Q: An asparagine sits among mostly nonpolar strand residues on the target, a DDE-type integrase/transposase/recombinase from Flavobacteriaceae. Its partner is a helical, 74-residue minibinder.

Target sequence: MTRVKQPLETPKVLNECWSMDFMSDLLTDGRKVRVFNVLDDCNRKAIAIEAGLRYPTRAVMETLENLKQEIGTPKYIRSDNGSEFISKTFVNWCEKNFIEIKYT

Starting binder: QYEYEMKLAQYIAMFKVLKKHGGEHKEESAKKMMKTMKKELKKLEKKMSKEEKKEMKELQKKAEKEMLEILKSQ

How do they meet?

A: All structures and outcomes here are computed, not measured. The binder's first helix lies across the target's strands, including that asparagine, N37. Its second helix reaches target L27 and the loop residue T28. Each trial edits the current lead, initially the starting binder.

Q: The first trial pairs M6Q with H21M. Binder M6 packs against target N37 and L39, while H21 touches target L53 and makes a backbone hydrogen bond with R31. What happens?

A: The modelled interface deteriorates sharply, leaving no reliable placement for the binder. Glutamine may be too polar beside L39, or methionine may fit poorly at 21; the effects cannot be separated.

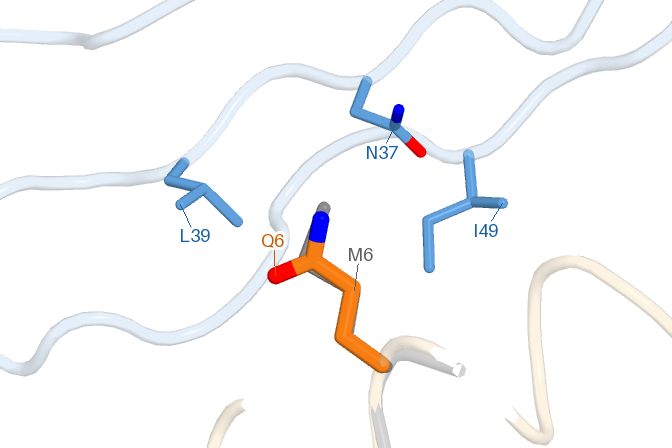
M6Q near target N37, L39 and I49, with the old side chain gray, the new one orange and target residues blue. In every panel, a dashed line is a polar contact in that particular model; only those that persist from model to model count as bonds in the text.

Q: What about V17L with S29L? Binder V17 nestles against target V33, A51, G52 and L53. S29 touches target L27 and hydrogen-bonds to T28, including its backbone.

A: A large predicted loss, with no dependable pose. Leucine may crowd the space at 17, and it cannot make serine's side-chain hydrogen bonds at 29.

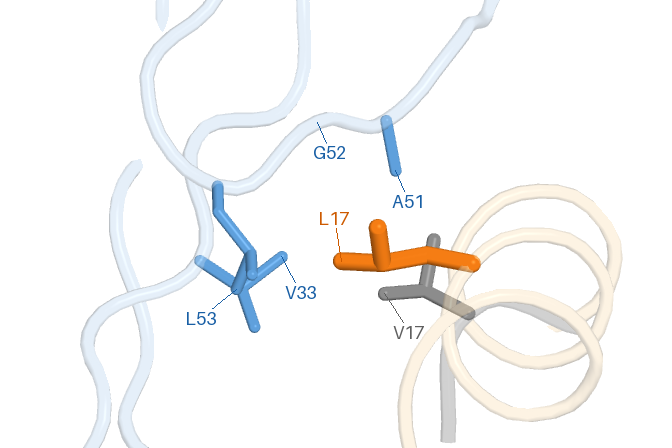
V17L beside target V33, A51, G52 and L53.

Q: And S29I alone, replacing that same partner of target L27 and T28?

A: It is predicted to be strongly deleterious, and the binder's position becomes uncertain. A branched hydrocarbon probably cannot satisfy the polar groups of T28.

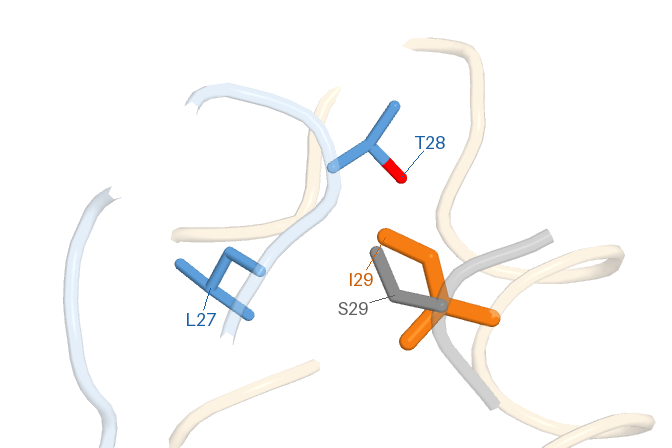
S29I beside target L27 and T28.

Q: Binder M14 lies against target M23, D25, V33 and V35. What does M14I do?

A: The modelled interface improves, and this becomes the current lead. I14 keeps the three nonpolar partners and leaves D25. Binder M33 gains target L27, while Q10 loses M23. Isoleucine, shorter and less flexible, plausibly fits the valine patch without pressing on a charged group.

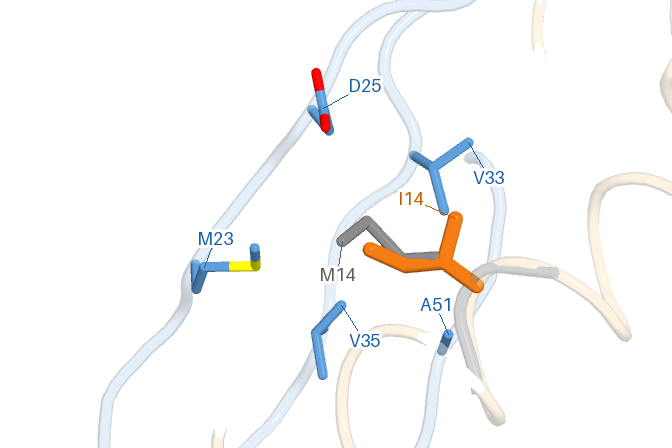
M14I among target M23, D25, V33, V35 and A51.

Q: Q10W replaces a binder glutamine that contacts target V35 and I49 and hydrogen-bonds to N37. The result?

A: The design is far less likely to bind, by the model, and has no trustworthy pose. Tryptophan is probably too bulky and cannot reproduce the amide's pairing with N37.

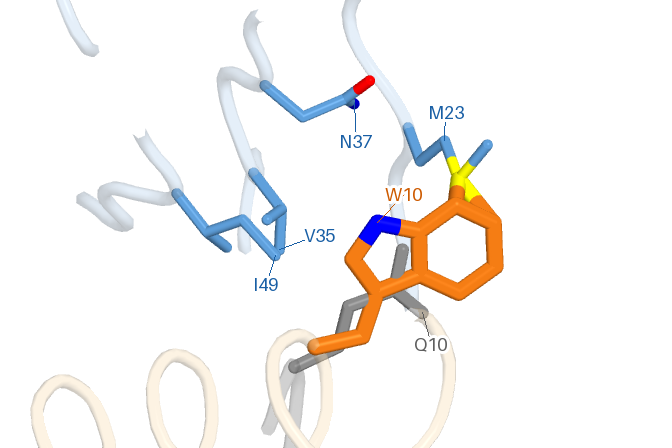
Q10W among target M23, V35, N37 and I49.

Q: Binder Y2 only grazes target N43 and R44. How does Y2Q fare?

A: It is predicted to be neutral and is not kept. Q2 hydrogen-bonds to the backbone of N43, but at this edge the bond may merely replace one with water.

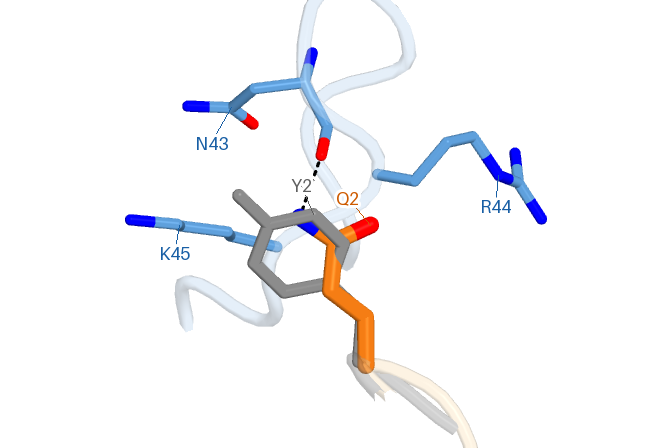
Y2Q near target N43, R44 and K45.

Q: Binder Y11 rests on target M23 and hydrogen-bonds to D25. What follows from Y11R?

A: A steep predicted loss, without a convincing pose. Arginine could in principle pair with D25, but its flexible, charged chain seems a poor substitute for the ring against M23.

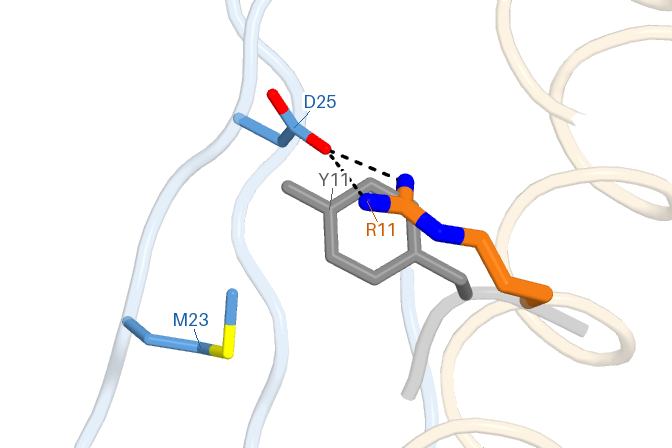
Y11R beside target M23 and D25.

Q: And Y11L, replacing the same contacts with target M23 and D25?

A: The modelled interface deteriorates, though less severely. L11 makes no lasting contact, and M23 touches binder Q10 instead of I14. Nonpolar character alone appears insufficient without tyrosine's reach.

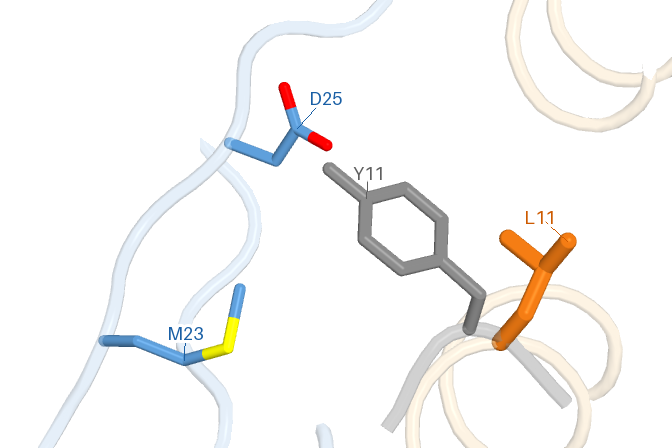
Y11L beside target M23 and D25.

Q: Y11H comes with S29G, altering the binder's contacts with target M23 and D25 and with L27 and T28. What is the outcome?

A: The pair is predicted to be highly deleterious. H11 has no stable partner and G29 hardly reaches T28. Binder A9 and A13 gain contacts around target I49, while M6, I14 and M33 each lose one. The binder seems to shift as both positions let go, though neither edit can be blamed alone.

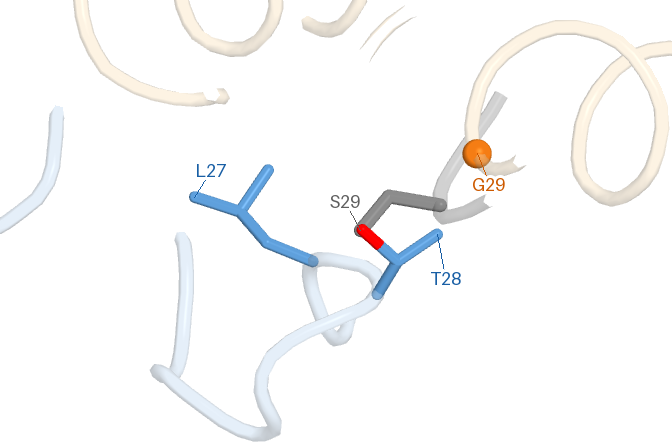
S29G beside target L27 and T28.

Q: V17T adds polarity where the binder touches target V33, A51, G52 and L53. What does the model say?

A: Binding becomes much less likely. T17 still touches V33, G52 and L53 and hydrogen-bonds to the backbone of A51; M23 again trades binder I14 for Q10. The new bond probably fails to repay burying a hydroxyl in a nonpolar spot.

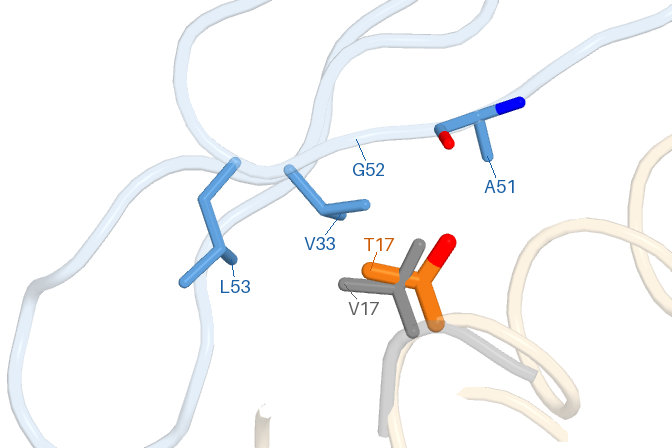
V17T beside target V33, A51, G52 and L53.

Q: Binder K53, on the third helix, has no regular contact with the target. What about K53R?

A: The prediction is essentially unchanged, so the current lead stays. R53 keeps the charge and also stays clear of the target.

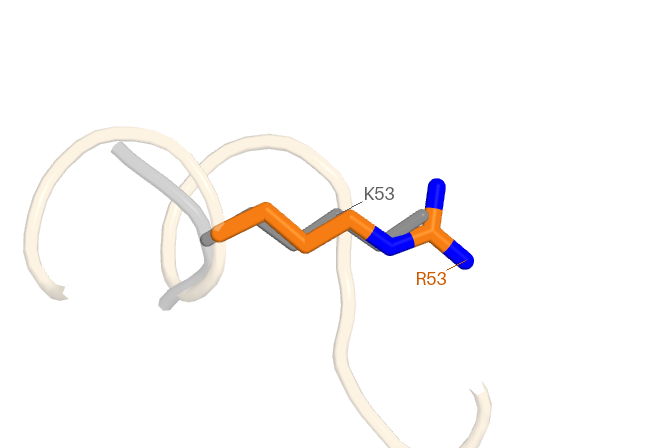
K53R, with no target residue close enough to draw.

Q: Binder I14 contacts target M23, V33 and V35, while L18 brushes L27. How do I14V and L18I fare together?

A: They bring a predicted loss. V14 holds only V33, and binder Y11 loses its bond to D25. I18 does settle against L27, Q10 regains M23, and binder K32 bonds to the backbone of target L26. Valine may underfill the patch, but its effect is not isolated.

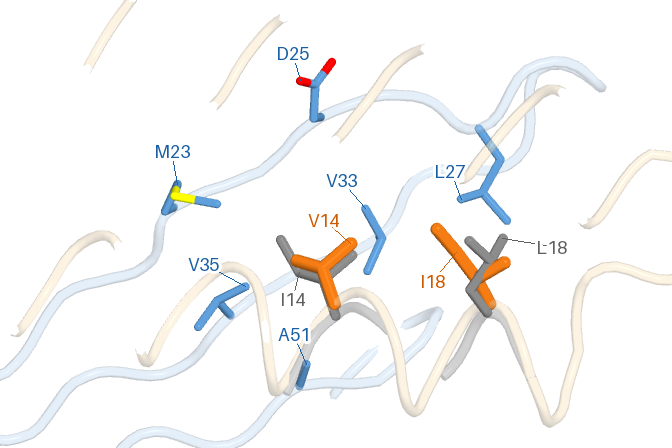
I14V and L18I among target M23, D25, L27, V33, V35 and A51.

Q: What does Q10L do, where binder glutamine meets target V35 and I49 and bonds to N37?

A: The modelled interface deteriorates badly, and no clear pose emerges. Leucine should suit V35 and I49, so this result, alongside tryptophan's, suggests that N37 needs a polar partner.

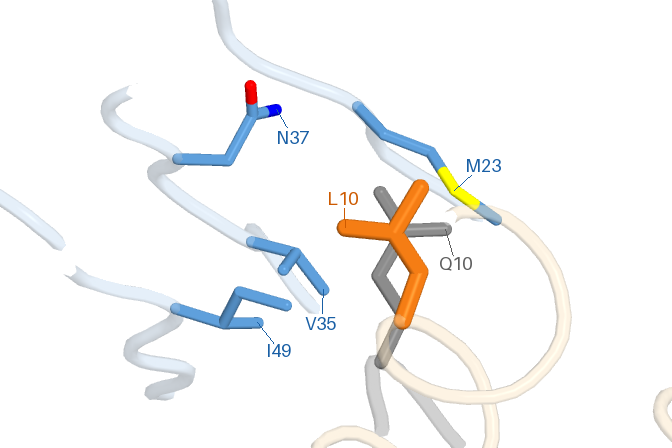
Q10L among target M23, V35, N37 and I49.

Q: Binder M33 leans on target D25 and L27. And M33Y?

A: It is predicted to be severely deleterious, with the binder's placement unresolved. A rigid ring may not fit where methionine can bend.

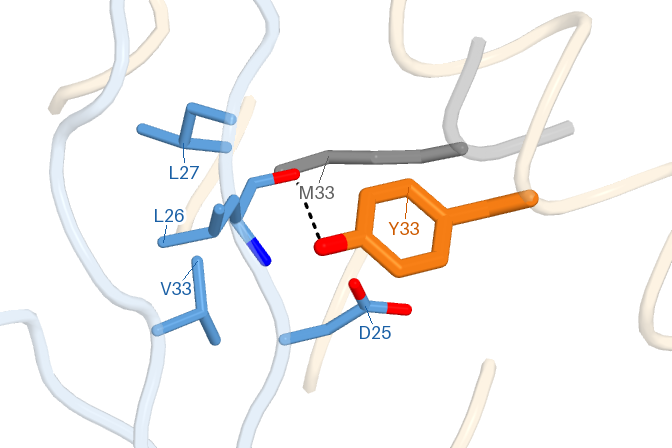
M33Y near target D25, L26, L27 and V33.

Q: Q1S changes a binder residue with no persistent target contact, and S29D changes the one touching target L27 and bonded to T28. What happens?

A: A predicted gain, and both edits enter the current lead. S1 stays free. D29 keeps the hydrogen bonds and packs against both L27 and T28. Binder H25 also reaches T28 and Q10 regains M23, although Y11 loses its D25 bond, I14 loses M23 and M33 loses L27. Aspartate, a short, strong hydrogen-bond acceptor, is the likelier contributor, but it is not tested alone.

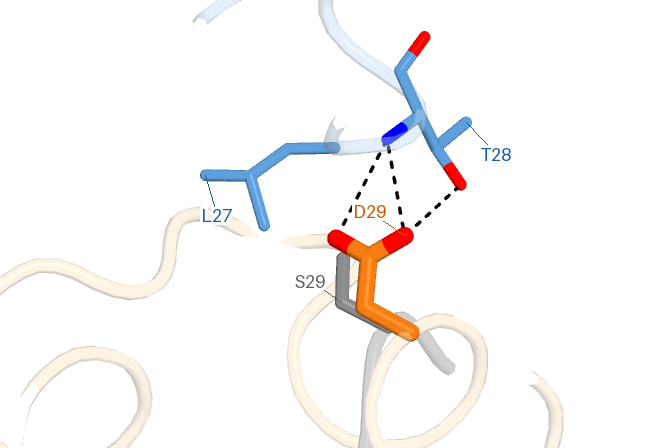
S29D beside target L27 and T28.

Q: Binder I14 now touches target V33 and V35, and binder D29 holds L27 and T28. What comes of I14V with D29E?

A: The design is much less likely to bind, by the model. V14 only skims its neighbours. E29 retains aspartate's contacts, but binder Y2, V17 and H25 lose target K45, G52 and T28, respectively. The smaller valine may loosen the packing, or the longer glutamate may displace the binder.

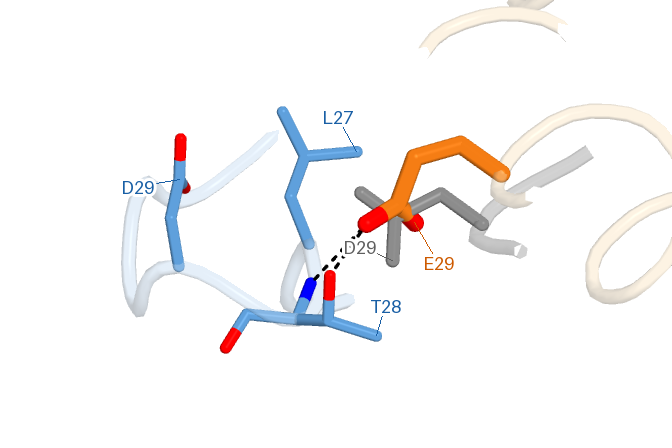
Binder edit D29E beside the target's L27, T28 and D29.

Q: Binder A9 makes only glancing contact with target I49. What does A9M do?

A: It is predicted to be neutral and is not carried forward. M9 packs against I49, and the contacts do not explain why that brings no benefit.

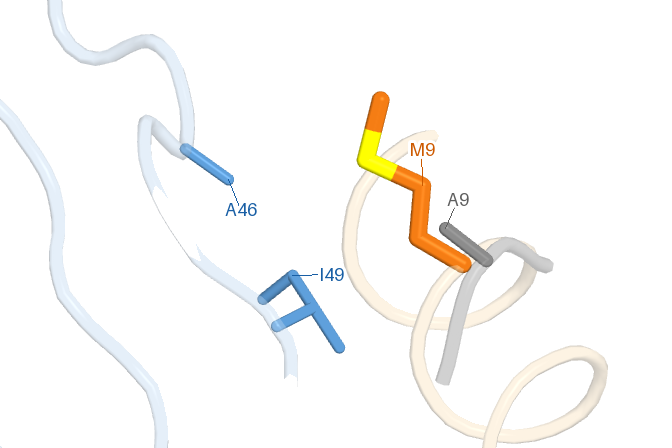
A9M near target A46 and I49.

Q: Which design comes out best overall?

A: The one carrying Q1S, M14I and S29D. Its interface is confidently modelled, and it is predicted to bind better than the start.

Final binder: SYEYEMKLAQYIAIFKVLKKHGGEHKEEDAKKMMKTMKKELKKLEKKMSKEEKKEMKELQKKAEKEMLEILKSQ

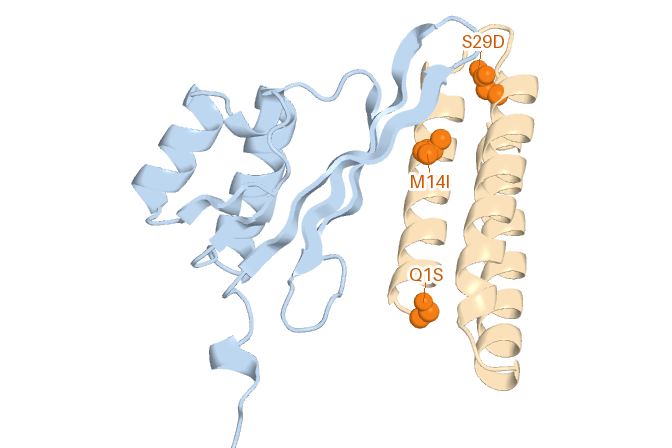
The final complex, with the target pale blue, the binder pale orange and side chains that differ from the start as orange spheres.

Q: What does this target want from a binder?

A: The predictions favor snug nonpolar packing on its strands, with polar partners for target N37 and T28. On the binder's first helix, that means glutamine at 10 for N37, isoleucine at 14 for V33 and V35, and valine at 17 for the patch around A51 and L53. Tyrosine suits 11, perhaps mainly through target M23, since the best design lacks its bond to D25. M6 and H21 are worth retaining, though they are only changed together.

On the second helix, the predictions favor a short hydrogen-bonding side chain at 29, aspartate or serine, and flexible methionine over tyrosine at 33.

They disfavor nonpolar replacements at 10 or 29, a hydroxyl at 17, and arginine or leucine at 11. Valine at 14, leucine at 17, histidine at 11, and glycine or glutamate at 29 are suspect, but appear only in paired edits. Added contacts at binder positions 2 and 9 bring no predicted gain.